Student: The target is a putative restriction endonuclease from Methylobacter tundripaludum: MRAVSIGLKVKIKRGNDVRFYYPDVQVACEEEADRYYNEHPCLIVEVLSDSTQRIDRTEKLMAYQTIECLQEYVLLSQDSPYLEVYRRRTAWQRESFSEKQSVTLESIDLTLAVEALYS

The starting design is a 93-residue minibinder: MSLKEILKEQADQGLEMVEEEEEEEEEYEEEYEGEYSSEMIQKMARRLRRMFNFLYLIYESQFPEFSDEEAKELFIKLADERIQKFIEKYQNQ

A model of the two together, with the target as the first chain:
């Protein structure tokens, strides 16, 4: 059973250091015990803004990779039909998709046309 | 909790999250100005639209009850209302 959330924080623990991130959209692939954060997202989606796009492609990408159950990380352009998918299956290699393309999010078995996100 | 209630919560959370992010940036960078520009308001509205469109597609694919046209219409209505409410709130300052 999958749960979909906006605004729910994700907990990431690295040794004694605990960090919380707030993905724009996330899907949980396992039952969650805590109402305040998700420990088991299988999909994270971030909408890029001018101020966050560097962090989304660097710090967050590296941090989210440590979540064992995370299968895909999607970066979605705010302004124009463009998105990037990073997948555990490809060792987090960047896949880019533009307006006339479709992409399958394997974690949730969803095939979407990029332009559908910009209508 | 009903689907209608779930959709309302998701729309409210999306609006709250975008407002918090943009307010933090403005406060950090624009401490001396105090108001959102028309361009910033439009950027925040577009961000909300992307989030709601993505959420719509996820719900359509994952939840059988979301195949109901009433549920789809409710989602679209709630998303549009939140975005318009946001634009009006900041354009009237």
């Amino acid at each position: 059973m999958r749960a979909v959330s906006i605004g729910l924080k994700v907990k990431i623990k690295r040794g004694n250091d605990v960090r919380f991130y707030y993905p724009d959209v996330q899907v949980a692939c396992e039952e969650e015990a805590d109402r305040y954060y998700n420990e088991h997202p299988c999909l994270i989606v971030e909408v890029l803004s001018d101020s966050t796009q560097r962090i989304d492609r660097t710090e967050k990408l590296m941090a989210y990779q440590t979540i064992e159950c995370l299968q895909e990380y999607v970066l979605l352009s705010q302004d124009s039909p463009y998105l990037e998918v990073y997948r555990r299956r490809t060792a987090w290699q960047r896949e880019s998709f533009s307006e006339k393309q479709s992409v399958t999010l394997e974690s949730i078995d969803l095939t979407l046309a990029v332009e559908a996100l910009y209508s | 909790m009903s689907l209608k209630e779930i959709l309302k919560e998701q729309a409210d959370q999306g609006l709250e999250m975008v407002e918090e992010e943009e307010e933090e940036e403005e406060e950090y960078e624009e401490e001396y100005e105090g108001e959102y520009s028309s361009e910033m308001i439009q950027k925040m509205a577009r961000r909300l639209r992307r989030m709601f469109n993505f959420l719509y597609l996820i719900y359509e694919s994952q939840f059988p009850e979301f195949s109901d046209e009433e549920a789809k219409e409710l989602f679209i209505k709630l998303a549009d209302e939140r975005i318009q409410k946001f634009i009006e709130k900041y354009q009237n300052q």

How does it sit?

Tutor: All structures and outcomes here are computed, and none is confirmed by experiment. The binder's second helix lies across the target's strands, setting Phe54 among target Val45, Val74, Leu76, Leu105, Leu112 and Leu117. Binder Lys43, Arg46 and Arg47 form salt bridges with target Asp50, Asp79 and Asp24, respectively. The first helix runs past target Ile6 and Ser51.

Student: What do the binder substitutions p.Leu57Phe and p.Gln62Asn do?

Tutor: They are predicted to be harmless but bring no gain, so the start remains the running best. On the second helix, Phe57 keeps target Leu117 and trades Leu112 for Ala116. The shorter Asn62 loses hydrogen bonds to target Arg2 and the Ile108 backbone, apparently at little net cost.

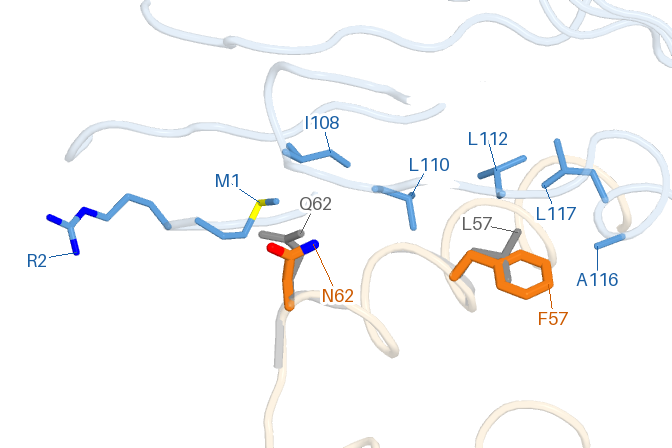
Binder p.Leu57Phe and p.Gln62Asn, with old side chains gray and new ones orange, near target Arg2, Ile108 and Leu117 in blue. Only one of the repeated predictions is pictured each time, with dashes for its possible hydrogen bonds; only those that persist from model to model count as bonds in the text.

Student: How about p.Glu25Tyr, p.Lys43Thr, p.Arg46Gln and p.Arg47Tyr?

Tutor: Predicted binding is weaker. All three salt bridges disappear, although Tyr47 still hydrogen-bonds to target Asp24, and Tyr25 loses target Ser51. Neutral side chains probably complement this acidic patch less well, but the effects cannot be separated.

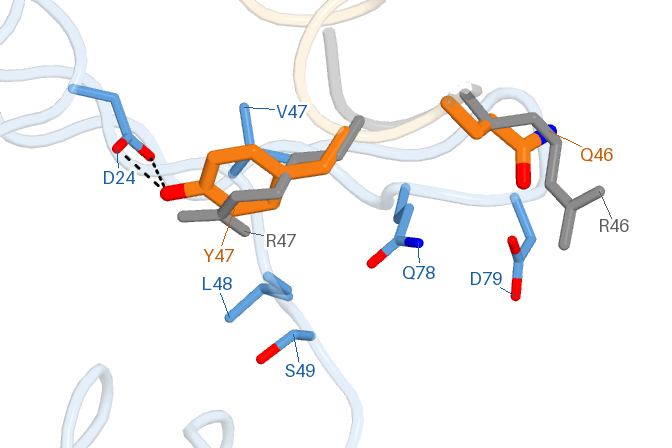
Binder p.Arg47Tyr and p.Arg46Gln near target Asp24, Gln78 and Asp79.

Student: And p.Phe54Tyr, p.Tyr59Ile, p.Gln62Arg and p.Phe63Tyr?

Tutor: This mutant scores below the start. It sits differently, with Tyr54 away from target Val45, Val74, Leu76 and Leu105, perhaps because a hydroxyl is costly to bury there. A new salt bridge from Arg62 to target Asp109 does not rescue it.

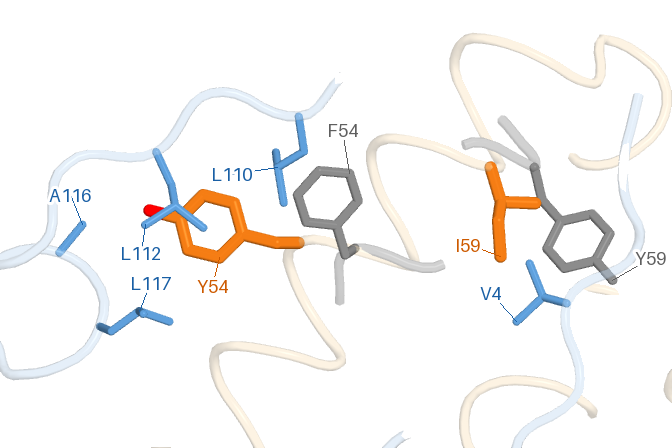
Binder p.Phe54Tyr and p.Tyr59Ile near target Val4, Leu110 and Leu112, with the old binder laid onto the new pose.

Student: What happens with p.Arg50Phe and p.Ile58Phe?

Tutor: The pair is predicted to diminish binding. Phe50 still lies against target Val47, Gln78 and Tyr118, but its ring cannot replace arginine's hydrogen bonds to the target backbone at Gln78 and Leu117. The bulkier Phe58 reaches target Arg2, while neighbouring binder Phe54 loses target Val74 and Leu112.

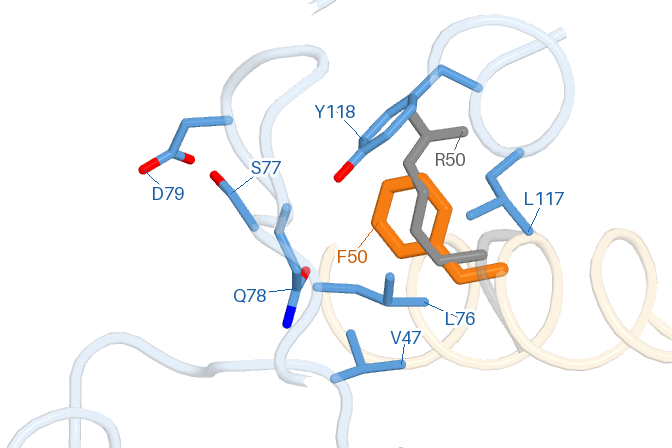
Binder p.Arg50Phe beside target Val47, Gln78 and Tyr118.

Student: What of p.Gln13Ile, p.Glu25Ile, p.Lys43Asn and p.Phe54Arg?

Tutor: That is a far poorer predicted binder. No reliable pose emerges, so there are no new contacts to read. Putting a charge where Phe54 meets the target's valines and leucines is a plausible cause, though it is not isolated.

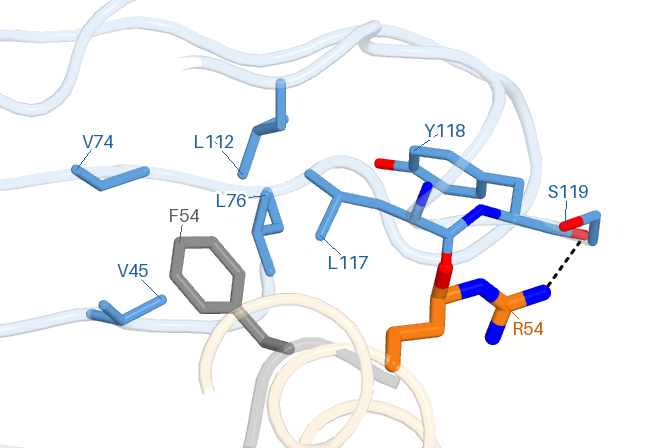
Binder p.Phe54Arg with target Val45, Val74, Leu76 and Leu117.

Student: How do p.Gly14Ala, p.Glu25Met, p.Arg50Val and p.Asn53Met fare?

Tutor: Together they are predicted to be harmful. Ala14 rests on target Ile6, and Met25 on target Ser51 and Thr52, but Val50 and Met53 give up the hydrogen bonds to the target backbone at Gln78 and Leu117. Binder Arg46 also loses its salt bridge. The added packing seems insufficient compensation.

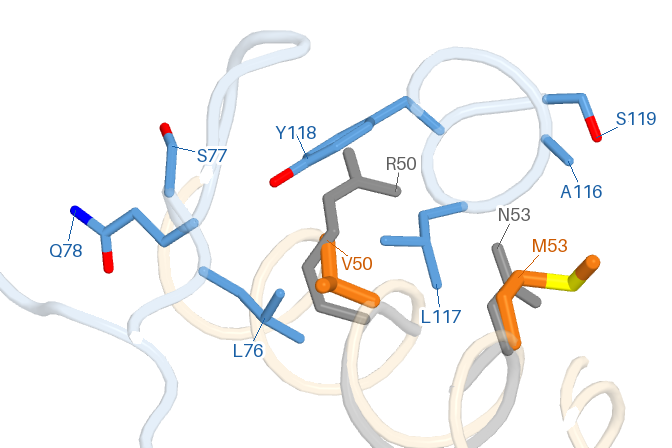
Binder p.Arg50Val and p.Asn53Met near target Gln78, Leu117 and Tyr118.

Student: And p.Arg47Lys with p.Phe54Met?

Tutor: Predicted binding is about unchanged, and the start stays the running best. Lys47 preserves the salt bridge to target Asp24. Met54, flexible and still hydrophobic, keeps target Val45, Leu76, Leu112 and Leu117. Each substitution retains the original's basic chemistry, which may explain the tolerance.

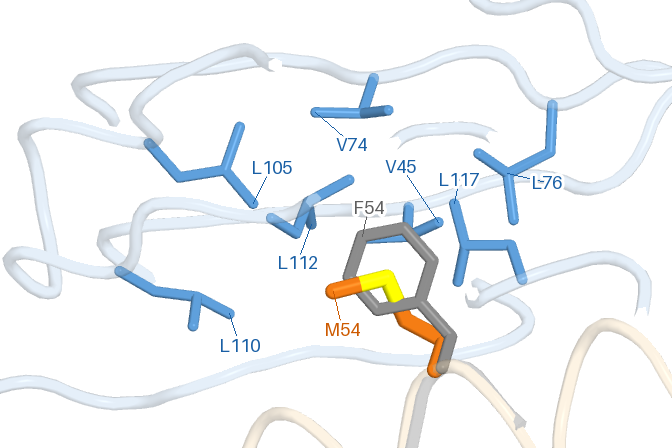
Binder p.Phe54Met among target Val45, Leu76, Leu112 and Leu117.

Student: What about p.Gln13Asn, p.Gly14Ala, p.Arg47Lys and p.Tyr59Phe?

Tutor: This is a better predicted binder and becomes the running best, carrying all four substitutions forward. Asn13 and Ala14 on the first helix settle against target Ile6, and Phe59 against target Val4, where their predecessors only graze. Lys47 keeps its salt bridge. Closer packing along this hydrophobic strand is the likely benefit, though no single substitution can claim it.

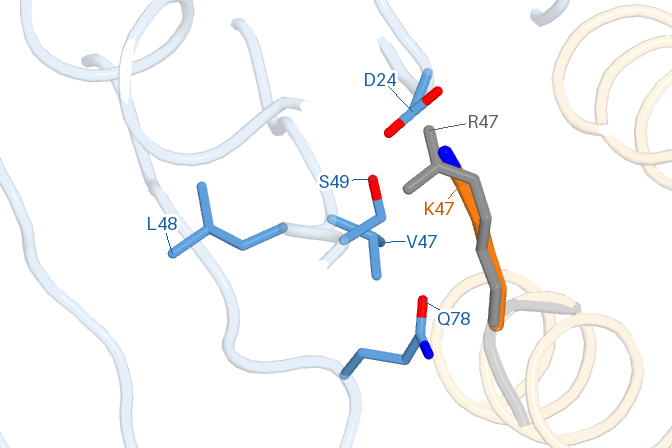
Binder p.Arg47Lys beside target Asp24, Val47 and Gln78.

Student: From there, what do p.Arg50Ala and p.Ser61His do?

Tutor: Predicted binding is much weaker. Alanine is too short to keep Arg50's packing and backbone hydrogen bonds, and merely brushes target Val47 and Leu117. His61 bonds to the target backbone at Ile108 and Asp109, but binder Gln62 loses its own bond there. Either substitution could contribute.

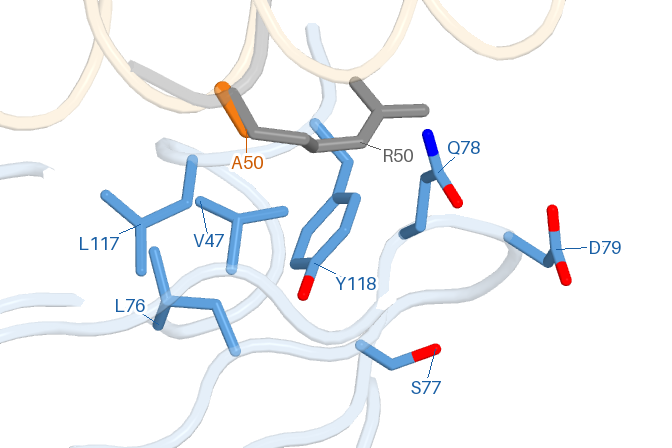
Binder p.Arg50Ala near target Val47, Gln78 and Leu117.

Student: How about p.Leu57Tyr and p.Phe59Leu?

Tutor: The mutant scores about level with the running best and is not kept. Position 57 shifts from target Leu117 to Ala116, and Leu59 has no lasting contact with target Val4. Both binder positions appear fairly forgiving.

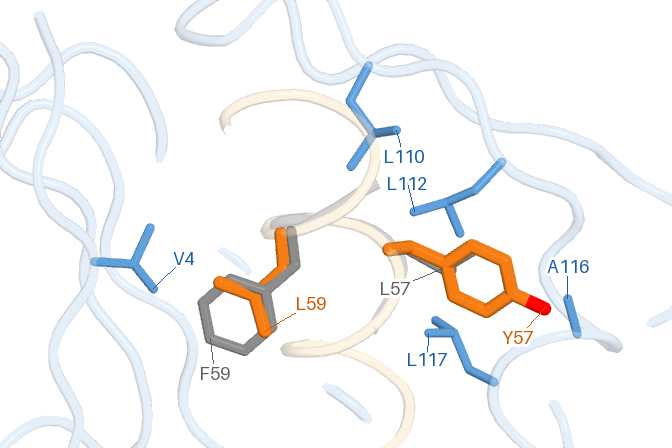
Binder p.Leu57Tyr and p.Phe59Leu with target Val4, Ala116 and Leu117.

Student: And p.Lys47Met, p.Asn53Gly, p.Phe54Asn and p.Ile58Val?

Tutor: These are predicted to be harmless, though the running best stays. Met47 trades the salt bridge for hydrophobic packing, Gly53 loses target Leu117, and Asn54 leaves most of the hydrophobic cluster. The contacts do not readily explain the tie. The binder sits differently, so this tolerance may not apply to the original pose.

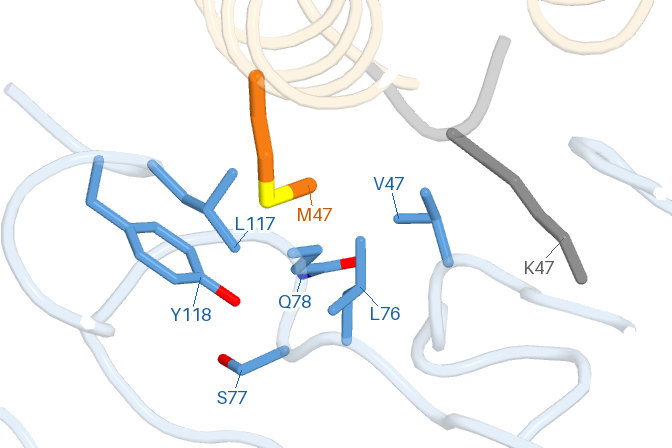
Binder p.Lys47Met near target Val47, Leu76 and Tyr118, with the old binder laid onto the new pose.

Student: What comes of p.Leu3Val, p.Tyr36Leu, p.Arg46Ser and p.Phe63Asn?

Tutor: They are predicted to diminish binding. Ser46 hydrogen-bonds to target Asp79 but cannot pair charges with it, and Asn63, in a loop, loses the ring's contact with target Val4. Binder positions 3 and 36 have no consistent target contact, so any effect of theirs is presumably indirect.

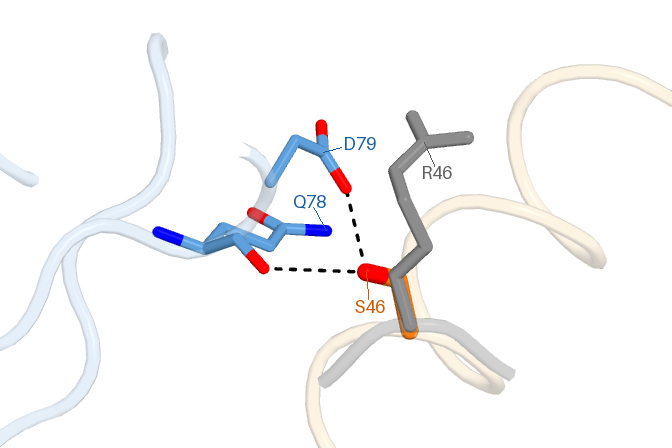
Binder p.Arg46Ser beside target Gln78 and Asp79.

Student: What about p.Ala14Pro, p.Arg46Pro, p.Arg50Met and p.Met51Arg?

Tutor: This mutant scores far below the running best. It cannot be placed with confidence, so any reason is conjecture. Proline lacks the backbone hydrogen a helix needs, and one lands in each interface helix. The arginines facing target Gln78 and Asp79 are gone too.

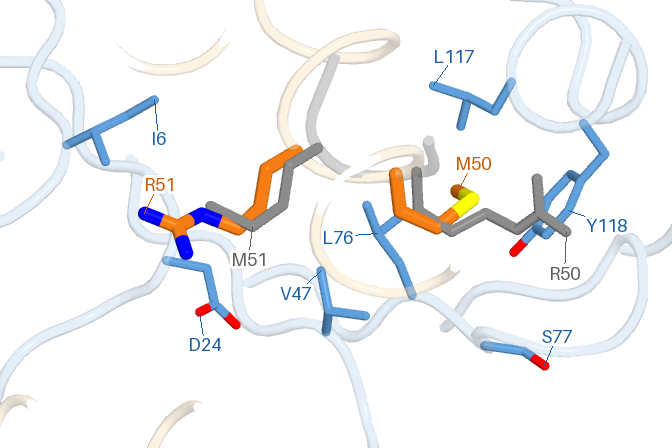
Binder p.Arg50Met and p.Met51Arg with target Ile6, Asp24 and Val47.

Student: And p.Met17Gln, p.Lys43Arg, p.Arg46Asp and p.Lys47Glu?

Tutor: The result is a poorer predicted binder. Arg43 keeps the bridge to target Asp50, and Gln17 hydrogen-bonds to target Asp24. However, both charge reversals break salt bridges, and Glu47 sits close to that same Asp24, making repulsion a likely contributor.

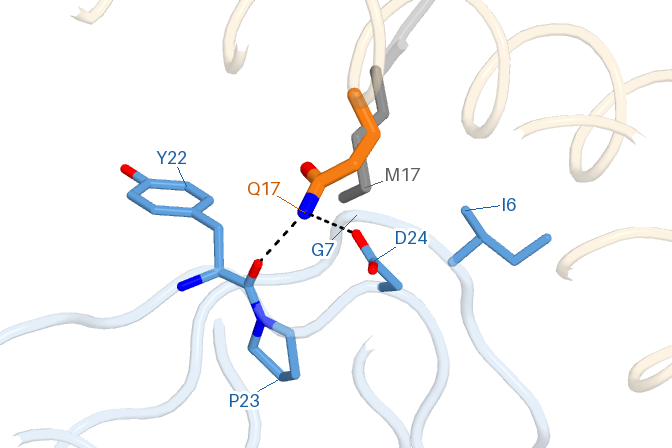
Binder p.Met17Gln near target Ile6, Tyr22 and Asp24.

Student: How does p.Lys47Gln with p.Ser61Leu fare?

Tutor: It is predicted to be very harmful. Gln47 replaces the salt bridge to target Asp24 with a hydrogen bond. The larger Leu61 reaches target Ile108, while binder Gln62 loses its bond there and binder Ile58 loses target Val27. Those same losses accompany His61, hinting that crowding adds to the cost of the missing charge.

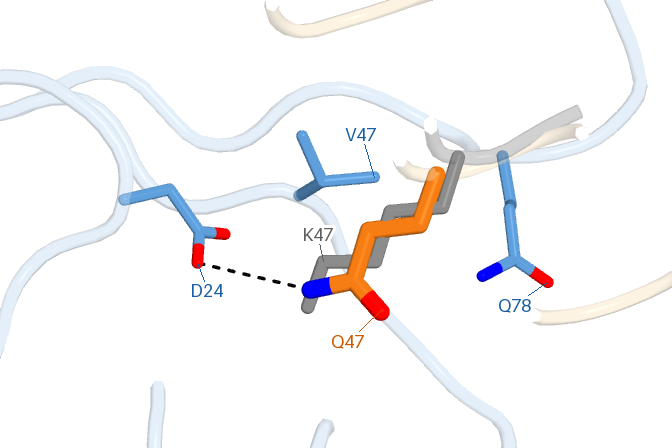
Binder p.Lys47Gln beside target Asp24, Val47 and Gln78.

Student: What do p.Glu25Pro and p.Leu55Phe do?

Tutor: They are predicted to boost binding, and both enter the running best. Phe55 spans target Val4 and Ile6, whereas leucine reaches only Ile6. Pro25 gives up hydrogen bonds to target Ser49 and Ser51, while binder Arg50 gains target Leu76 and binder Ile58 gains target Ile108. Broader hydrophobic coverage may explain the gain, but proline's share is unknown.

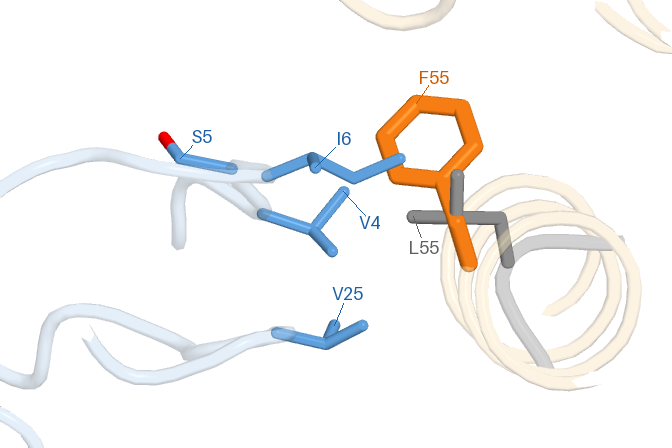
Binder p.Leu55Phe near target Val4 and Ile6.

Student: And p.Asn53Met with p.Ile87Leu?

Tutor: Predicted binding is weaker. Met53 still touches target Leu117 but loses the hydrogen bond to its backbone, and binder Arg50 loses its bond to target Gln78. Leu87, on the third helix, makes no lasting target contact, so position 53 is the likelier cause.

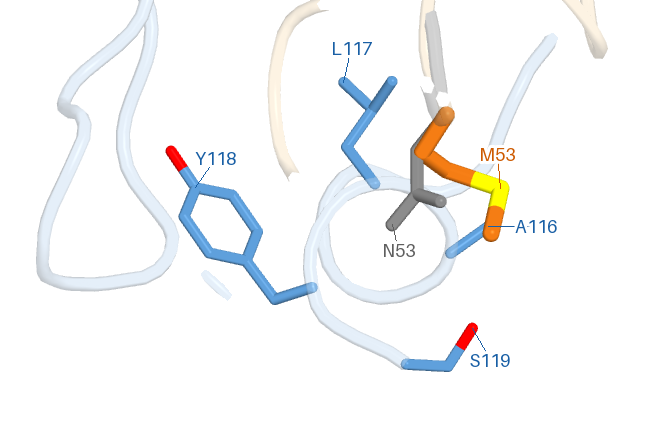
Binder p.Asn53Met beside target Ala116, Leu117 and Tyr118.

Student: What about p.Gln10Leu and p.Lys43Ser?

Tutor: That mutant scores below the running best. Leu10 cannot make glutamine's hydrogen bond to the target Ile6 backbone. Ser43 bonds to target Gln78 but loses the salt bridge to target Asp50. Either polar loss could matter.

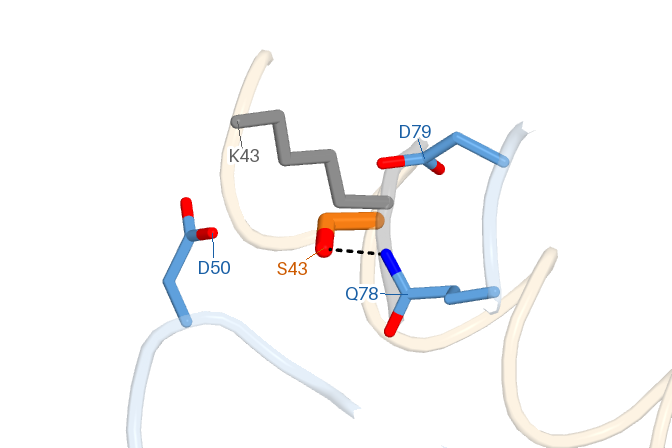
Binder p.Lys43Ser near target Asp50, Gln78 and Asp79.

Student: Which design is best overall?

Tutor: The one carrying p.Gln13Asn, p.Gly14Ala, p.Glu25Pro, p.Arg47Lys, p.Leu55Phe and p.Tyr59Phe. It is a far better predicted binder than the start, with a confidently modelled interface: MSLKEILKEQADNALEMVEEEEEEPEEYEEEYEGEYSSEMIQKMARKLRRMFNFFYLIFESQFPEFSDEEAKELFIKLADERIQKFIEKYQNQ

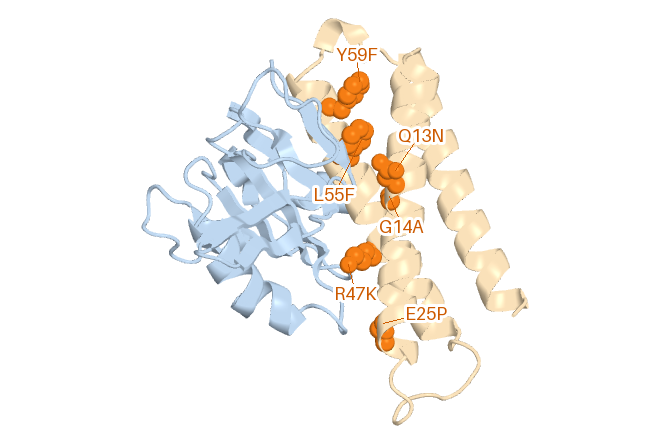
The final complex, with the target pale blue, the binder pale orange and side chains that differ from the start as orange spheres.

Student: So what does this target want from a binder?

Tutor: The predictions favor a second helix with a positive stretch followed by a hydrophobic one. Binder Lys43, Arg46 and lysine or arginine at 47 meet the target's aspartates. Phenylalanine at 54, or apparently methionine, fills the hydrophobic cluster, while Asn13, Ala14, Phe55, Ile58 and Phe59 cover target Val4 and Ile6. Binder Gln10, Arg50 and Asn53 supply hydrogen bonds to the target backbone, and every mutant replacing Arg50 scores lower.

They disfavor acidic residues at binder positions 46 and 47, a charge at 54, bulk at 61 and prolines at 14 and 46. Because the substitutions come in groups, each of these preferences remains an inference.